# Mutating a minibinder against a Bryobacteraceae cytidylate kinase-like protein

The target was a cytidylate kinase-like family protein from Bryobacteraceae, possibly a single domain of it.

Target sequence: MYRVLTVGREFGSGGAGIAKAAAERLGWRLLDNALVMQIAEAARVAPELARRFDEQVDGWLHRVSRMALWHGGFEGVAAPEAANVFDARTQASLAGSLIREAHRQGECVVVGRAGQCILQGEVDAFHVFVYAPWDQKVARVKKRLGDGVDAAELIRVTDRMRSEYVRMNYGCNWKDPHLYHLMVSSCIGEEGAAAAILAAMGFGQ

Its site was largely helical, with a nonpolar stretch around L31, I39, A46 and L98, bordered by charged R29, D32 and E101 and a loop carrying W70. The binder had 71 residues and met the site mainly through its second and third helices.

Starting binder sequence: MLDEADDYLKKNFPEEKYEYMKKRLEFSRDILLSFFKRKFPGKKGERFFKISFKILLNSPNFIKFLKNDED

Co-folded model of the target and the binder:
């Protein structure tokens, strides 16, 4: 019986919405890309702050929280990682460790961050990739971000970054069909895609 | 930790969204707790967990991501 669903997706495909719909239908918890990154940053910084500001962590956090220097940018404390290979590798390793903790707890949907690679050997993890026709991705991006945005460039750059993350950190080809149990187009609709995923997992039949 | 999470929810979200946001907060807490207890035994792991959760709750970006499950 599957206990984890991983969702890879093209930018603009609506894959995040499909993942949320699947989580809601399963009654499972959702770990999307943004949440993983916030948790990973907190996990990265906490030991350093504990060592440096033992009894004064609350005061320090109050002082700097309004500066929006959270991600890698704590001025003068958890000094932002100089953008280099070691820092990127450490962040990916932390994200991987946190996704493995989520898997141990089970009953969760993991969006992005190479969950399909991290959990590849786990028999209780189901891996899905969501894609969509180009014009639908462009329309979705423009609807969300406005007509003034270069939707085509954003889709191309974001998907390249996703592909490189998976390749550089896990040696996987992001769109390799052998990483996934199911590849589904969002053109069949959010609820249709969520229903197809659950059926393939053996739920709701 | 429940007191902090409950206060966080009341401070940042309308009541009708509590159940969904509570699930996401509790998941974040559970992940951090299990991570630190696995990597650092005893009181050190507990202390790092507590600090990490306080860091998370004080992040201005965190509330944005809890409100919306956007990319």
């Amino acid at each position: 019986m599957y206990r984890v669903l991983t969702v890879g997706r093209e930018f603009g495909s609506g894959g995040a919405g499909i993942a949320k719909a699947a989580a809601e239908r399963l009654g499972w918890r959702l770990l999307d890309n943004a949440l993983v990154m916030q948790i990973a940053e907190a996990a990265r910084v906490a030991p350093e702050l504990a060592r440096r500001f033992d009894e004064q962590v609350d005061g320090w956090l109050h002082r700097v929280s309004r500066m929006a220097l959270w991600h890698g940018g704590f001025e003068g404390v958890a000094a932002p990682e100089a953008a280099n290979v070691f820092d990127a590798r450490t962040q990916a390793s932390l994200a991987g460790s946190l996704i493995r903790e989520a898997h141990r707890q089970g009953e969760c949907v993991v969006v992005g961050r190479a969950g399909q690679c991290i959990l590849q050997g786990e028999v209780d993890a189901f891996h899905v990739f969501v894609y969509a026709p180009w014009d639908q991705k462009v329309a979705r991006v423009k609807k969300r971000l406005g007509d003034g945005v270069d939707a085509a460039e954003l889709i191309r750059v974001t998907d390249r970054m996703r592909s490189e993350y998976v390749r550089m950190n896990y040696g996987c080809n992001w769109k390799d069909p052998h990483l996934y149990h199911l590849m589904v187009s969002s053109c069949i609709g959010e609820e249709g895609a969520a229903a197809a995923i659950l059926a393939a997992m053996g739920f709701g039949q | 930790m429940l007191d902090e999470a409950d206060d966080y929810l009341k401070k940042n979200f309308p009541e009708e969204k509590y159940e969904y946001m509570k699930k996401r907060l509790e998941f974040s807490r559970d992940i951090l707790l299990s991570f630190f207890k696995r990597k650092f035994p005893g009181k050190k792991g507990e202390r790092f967990f507590k600090i990490s959760f306080k860091i998370l709750l004080n992040s201005p970006n965190f509330i944005k991501f809890l409100k919306n499950d956007e990319d």

All structures and outcomes here were computed predictions, not laboratory measurements. Each trial mutated the best binder so far, called the baseline.

## Trial 1: Y20->F

Binder Y20, in helix 2, lay against target K20. Y20->F likely made a tighter binder and became the baseline. Phenylalanine kept K20 and added target L30, while binder R24 gained a hydrogen bond to L30's backbone. Removing the hydroxyl may have let the ring settle against nonpolar surface.

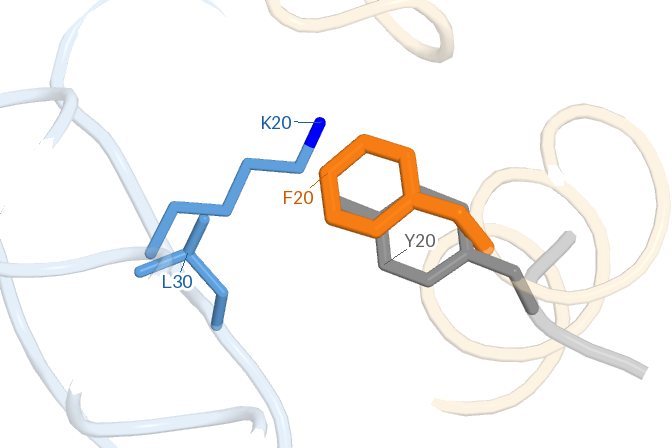
Y20->F with target K20 and L30, showing the old side chain in gray, the new in orange and the target's residues in blue. Only one of the repeated predictions is pictured each time, with dashes for its possible hydrogen bonds; the text follows the consensus of the predictions, so the two can differ.

## Trial 2: S34->D + P60->R + K64->E + F65->Y

Binder S34 hydrogen-bonded to target E101, P60 touched target W70, K64 had no consistent partner, and F65 rested on target A34 and Q38. The prediction was a large regression from the baseline. D34 put negative charge beside target E101, R60 moved to target H71, and Y65 hydrogen-bonded to target D32. Binder R24 lost its backbone hydrogen bond. No single cause could be separated out.

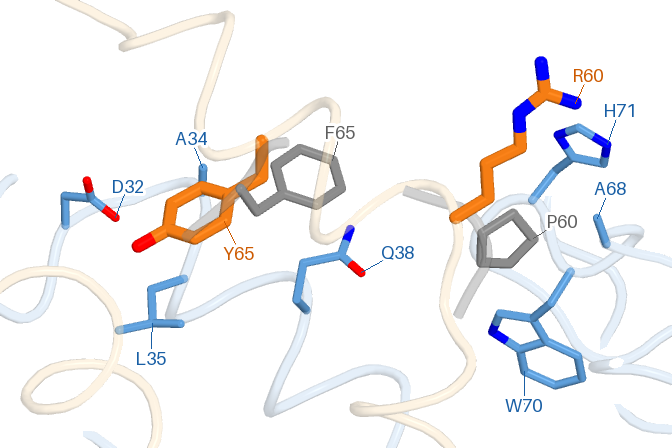
F65->Y and P60->R with target D32, A34, Q38, W70 and H71.

## Trial 3: F48->V + K50->E + K54->A + N68->G

In binder helix 3, F48 covered target P47 and A50, K50 had no lasting contact, and K54 touched target L61. Binder N68 hydrogen-bonded to target D32. When these mutations were modeled, the complex was stabilized, and all were carried forward. V48 met target A46 and P47, A54 met target W60, and E50 and G68 only grazed the target. Smaller side chains may have seated helix 3 better, though none was isolated.

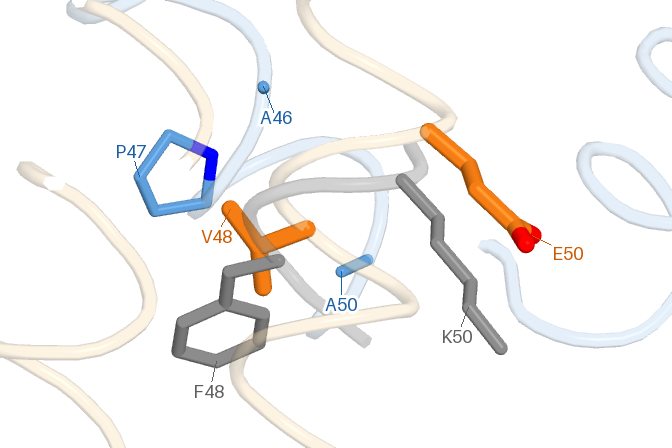
F48->V and K50->E with target A46, P47 and A50.

## Trial 4: A5->Y + I31->F

Binder A5 had no regular partner, while I31 sat among target L31, I39, L98 and A102. The predicted effect on binding was strongly unfavorable. Y5 only brushed target F74. F31 left target L31 and reached E101 and Q105, and binder F27 lost target L30, A102 and C108. The added ring perhaps crowded its neighbor, although Y5 could have contributed.

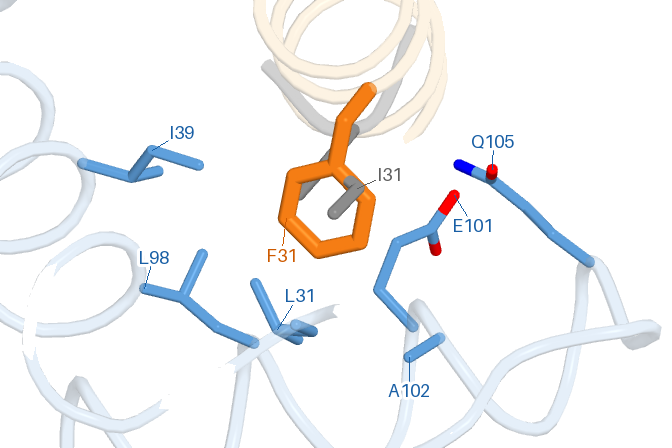
I31->F with target L31, I39, L98 and A102.

## Trial 5: R24->I + F27->L + I51->L + E70->R

Binder R24 and E70 formed salt bridges with target D32 and R144, respectively. F27 spanned target R29, L30, L31, A102 and C108, and I51 lay along target A46, L49, A50, V57 and L61. The set likely made a looser binder. I24 kept only target L35, L27 kept only target R29 and L31, and L51 exchanged target L61 for W60. R70 took over the D32 salt bridge, which apparently could not offset the other changes.

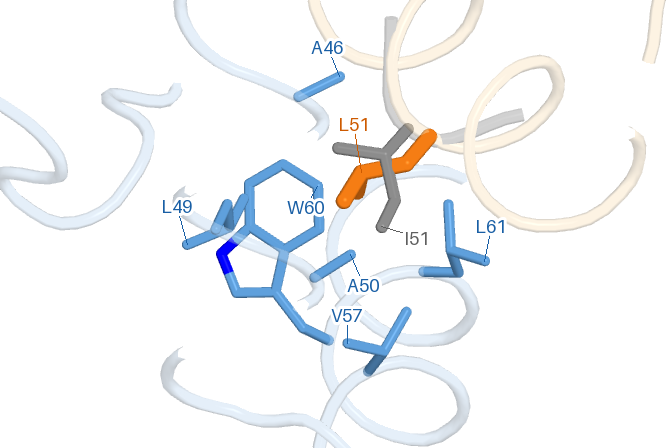
I51->L with target A46, L49, A50, V57, W60 and L61.

## Trial 6: R47->M

Binder R47, in helix 3, formed salt bridges with target D54 and D58. The model showed essentially no change from the baseline, which was kept. Methionine lay against target V57 instead. Either the salt bridges were worth little, as is common near solvent, or the nonpolar contact compensated.

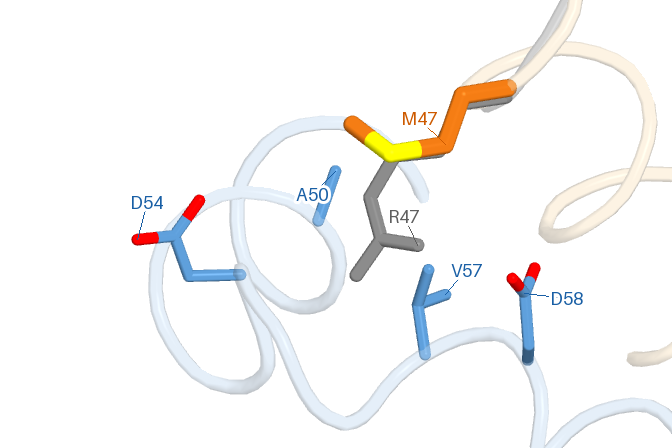
R47->M with target D54, V57 and D58.

## Trial 7: A5->L + S34->N

Binder A5 lacked a firm contact, and S34 hydrogen-bonded to target E101 and Q105. The modeled complex was about as stable as before, so neither mutation was retained. L5 reached target L69 and N34 kept the E101 bond, but binder D30 lost its salt bridge to target R29. Small gains and losses may have canceled.

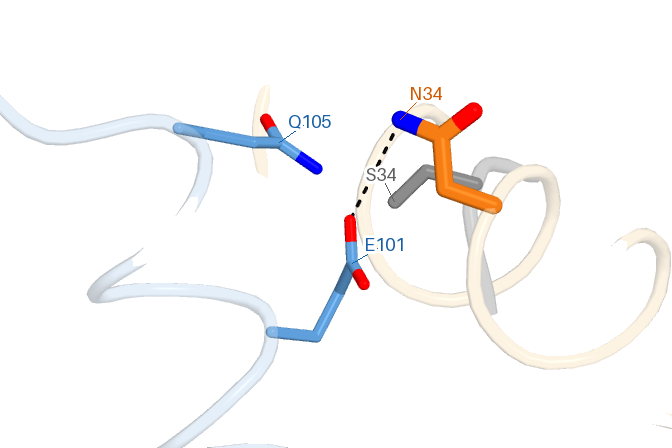
S34->N with target E101 and Q105.

## Trial 8: D30->S + F35->I + I55->E + D69->Q

Binder D30 paired with target R29, F35 covered target L94, L98 and E101, I55 nestled among target A42, V45, A46, L49 and W60, and D69 adjoined target D32. The computed effect was very unfavorable, and the binder shifted position. S30 lost the salt bridge, I35 lost target L94, and E55 and Q69 made only glancing contact. A carboxylate facing nonpolar surface at 55 was a plausible, unisolated cause.

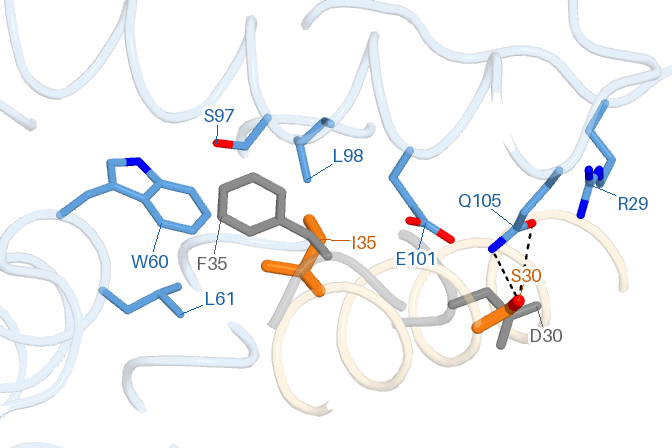
F35->I and D30->S with target R29, S97, L98, E101 and Q105.

## Trial 9: V48->Y + I63->E

Binder V48 touched target A46 and P47, and I63, in helix 4, touched target W70. The pair likely made the binder neither tighter nor looser and was dropped. Y48 lay over target P47 and A50, while E63 found no stable partner. Position 48 seemed to have room for a ring.

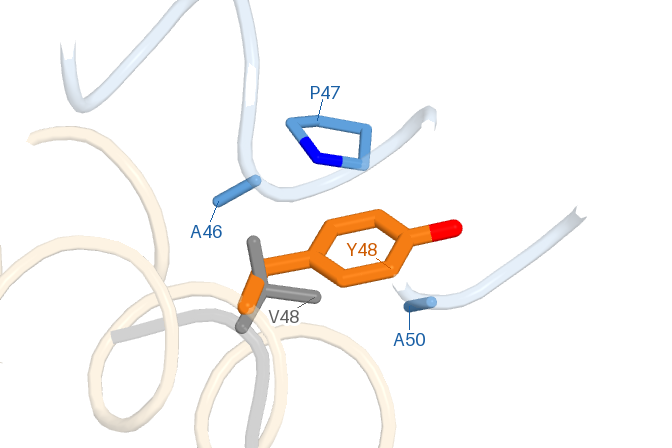
V48->Y with target A46, P47 and A50.

## Trial 10: Y8->F

Binder Y8, in helix 1, leaned on target W70 and H71. Predicted binding stayed level with the baseline, so tyrosine remained. Phenylalanine kept W70 but not H71, suggesting the hydroxyl added little.

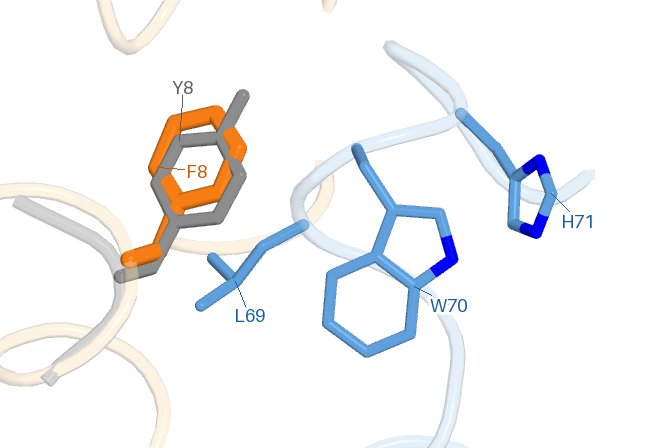
Y8->F with target L69, W70 and H71.

## Trial 11: E4->N

Binder E4, in helix 1, skimmed target S65. When E4->N was modeled, the complex's stability was essentially unaffected, and the baseline stood. Asparagine hydrogen-bonded to the S65 backbone, while binder R47 lost its bonds to target D54. A new peripheral hydrogen bond seemed to bring no net gain.

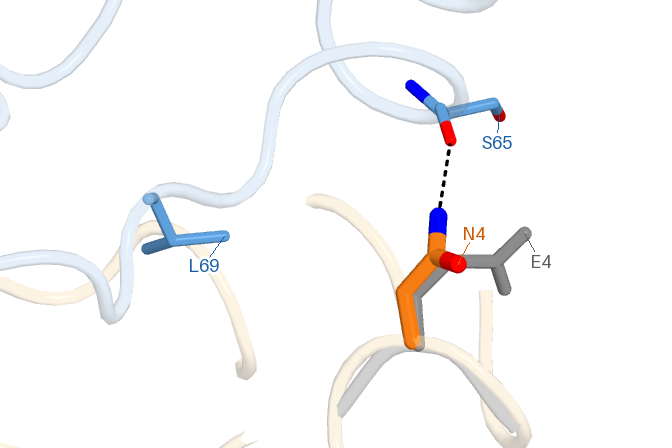
E4->N with target S65 and L69.

## Trial 12: F20->Y + E50->K + A54->K + G68->N

Binder F20 touched target K20 and L30, A54 touched target W60, and E50 and G68 grazed target L61 and D32, respectively. Restoring their starting residues had a strongly unfavorable predicted effect. Y20 lost target L30, K54 moved to target D58 and L61, and binder R24 lost its backbone hydrogen bond. Only V48 remained of the accepted mutations, so it appeared unable to sustain the gains alone.

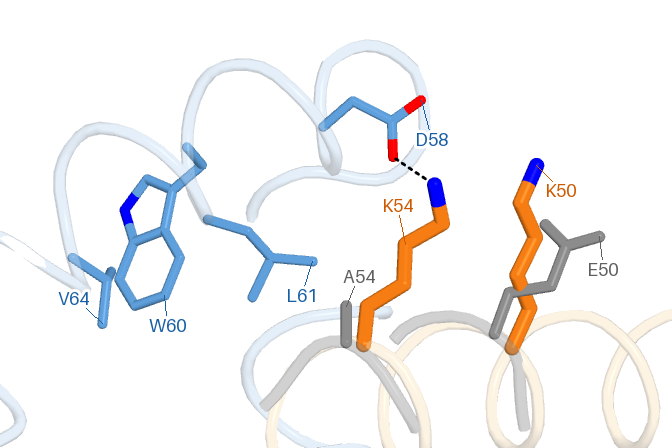
A54->K and E50->K with target D58, W60, L61 and V64.

## Trial 13: S59->Q

Binder S59, in the loop after helix 3, hydrogen-bonded to target Q38. S59->Q likely left affinity about the same and was not adopted. Glutamine lay against Q38 and bonded to its backbone, apparently an even exchange of polar contacts.

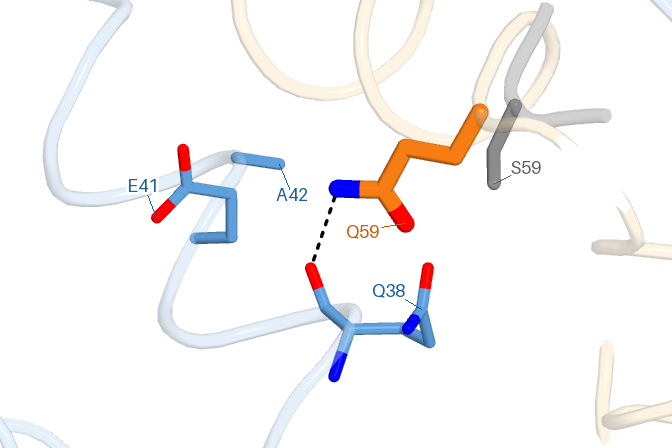
S59->Q with target Q38, E41 and A42.

## Trial 14: V48->K

Binder V48 rested on target A46 and P47. The prediction was no appreciable change, and valine stayed. Lysine kept P47, presumably using its aliphatic stem while leaving its charge in solvent. This fit the earlier tolerance of tyrosine there.

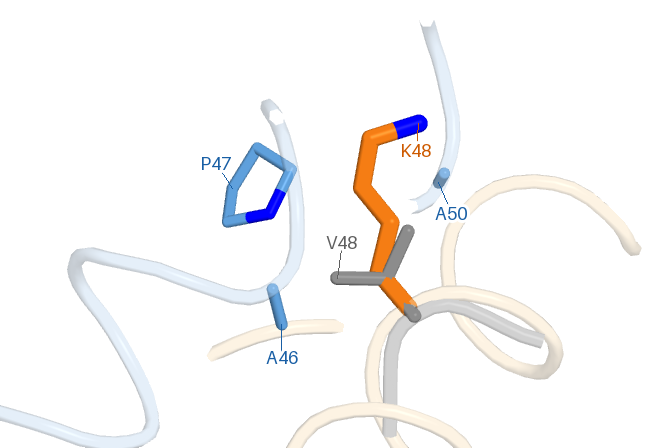
V48->K with target A46, P47 and A50.

## Trial 15: S34->D

Binder S34, in helix 2, hydrogen-bonded to target E101 and Q105. With S34->D modeled alone, stability hardly moved, and serine was kept. Aspartate held the Q105 bond despite sitting near negatively charged E101. This pointed toward the other mutations as the trouble in trial 2, although the baseline had since changed.

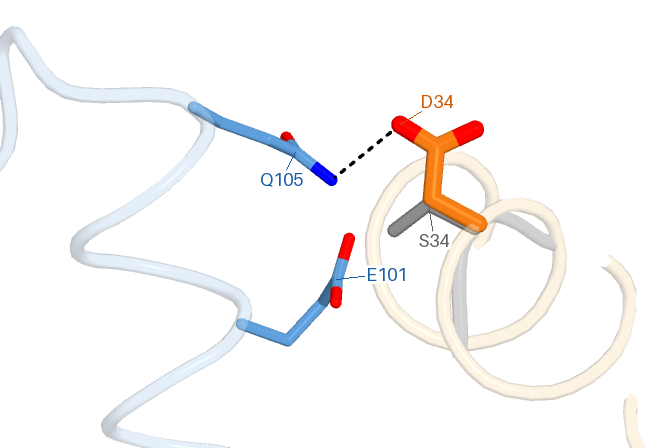
S34->D with target E101 and Q105.

## Trial 16: M1->L + S28->D + I31->V + G68->D

Binder M1 and G68 lightly touched target S65 and D32, respectively. S28 faced target I39, and I31 sat among target L31, I39, L98 and A102. The predicted effect was severely unfavorable. The binder could not be placed reliably, so no contacts could explain the result. Charge against target I39, repulsion from target D32 and a smaller side chain at 31 were all possibilities.

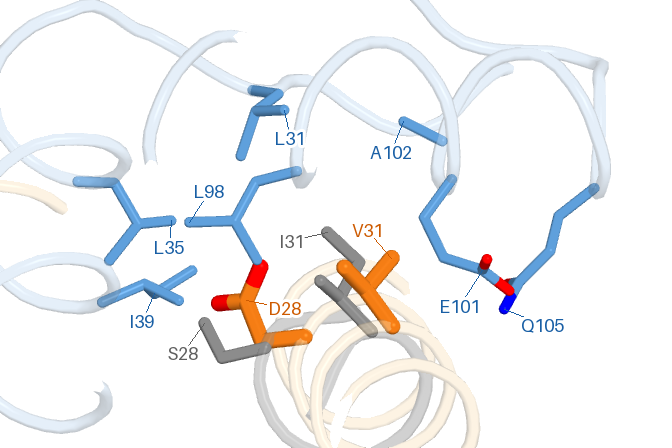
I31->V and S28->D with target L31, L35, I39, L98 and A102.

## Trial 17: I31->L + F65->A

Binder I31 occupied the patch formed by target L31, I39, L98 and A102, and F65 lay on target A34 and Q38. The pair likely made a tighter binder and became the baseline. Binder L31 met target L31, E101 and A102, while A65 met target A34 and L35. Binder F62 also reached L35, and D69 gained a hydrogen bond to target N33's backbone. Removing the ring may have let helix 4 approach more closely, but leucine's shape could equally have helped.

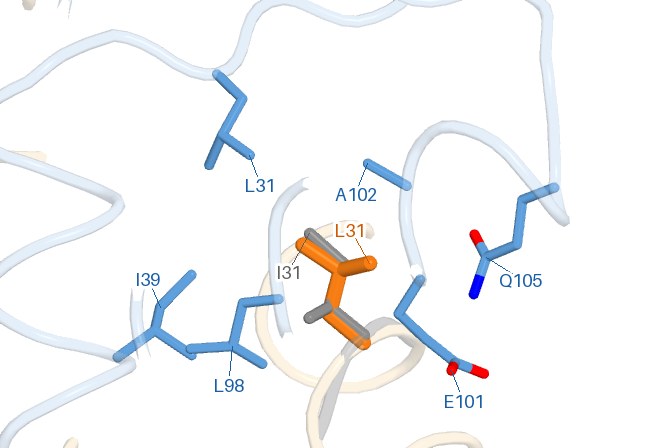
I31->L with target L31, I39, L98, E101 and A102.

## Trial 18: Y8->I + I51->L

Binder Y8 touched target W70, and I51 contacted target A46, L49, A50 and L61. The prediction was a regression, so the baseline stood. I8 lost hold of the target. L51 again traded target L61 for W60, and binder A54 and I55 both lost W60. Leucine may have disturbed helix 3's fit, though the missing ring at 8 could also account for the decline.

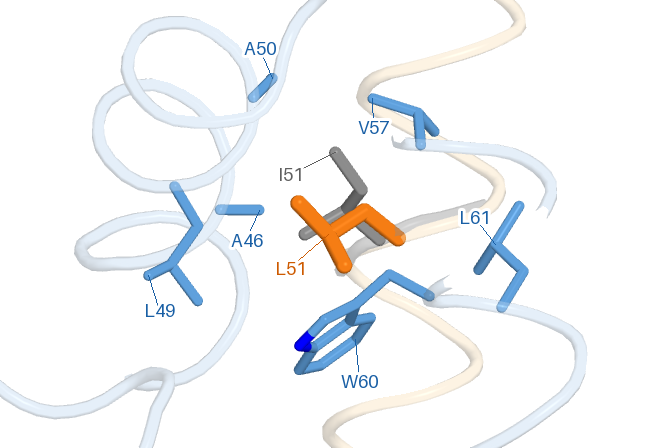
I51->L with target A46, L49, A50, W60 and L61.

## The final design

The best design came from trial 17 and carried Y20->F + I31->L + F48->V + K50->E + K54->A + F65->A + N68->G. It was predicted to bind far better than the start, with a confidently modeled interface.

Final binder sequence: MLDEADDYLKKNFPEEKYEFMKKRLEFSRDLLLSFFKRKFPGKKGERVFEISFAILLNSPNFIKALKGDED

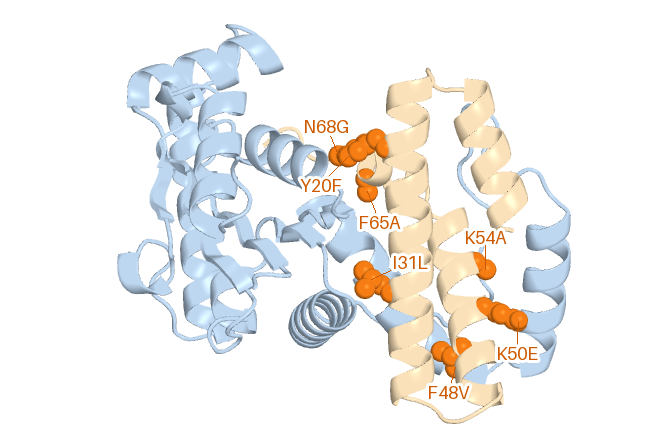
The final complex, with the target pale blue, the binder pale orange and the side chains that differ from the start as orange spheres.

## What this target wants from a binder

The predictions favored a mostly nonpolar face on helices 2 and 3. Binder position 20 preferred phenylalanine to tyrosine beside target L30, the only gain traced to one mutation. The rest of helix 2's face used aromatic F27 and F35, leucine at 31 and a small residue at 28, with R24 and D30 pairing with target D32 and R29. Along target A42 through A50, the favored designs kept isoleucine at binder 51 and 55. Small residues at binder 54, 65 and 68 accompanied improvements, and an aromatic at 8 maintained contact with target W70.

Binder positions 4, 34, 47, 48 and 59 tolerated the substitutions tried, without predicted gain. The predictions argued against acidic residues at binder 28 or 55, phenylalanine or valine at 31, smaller side chains at 27 or 35, and leucine at 51. Each of these came with other mutations, so those warnings remained inferences.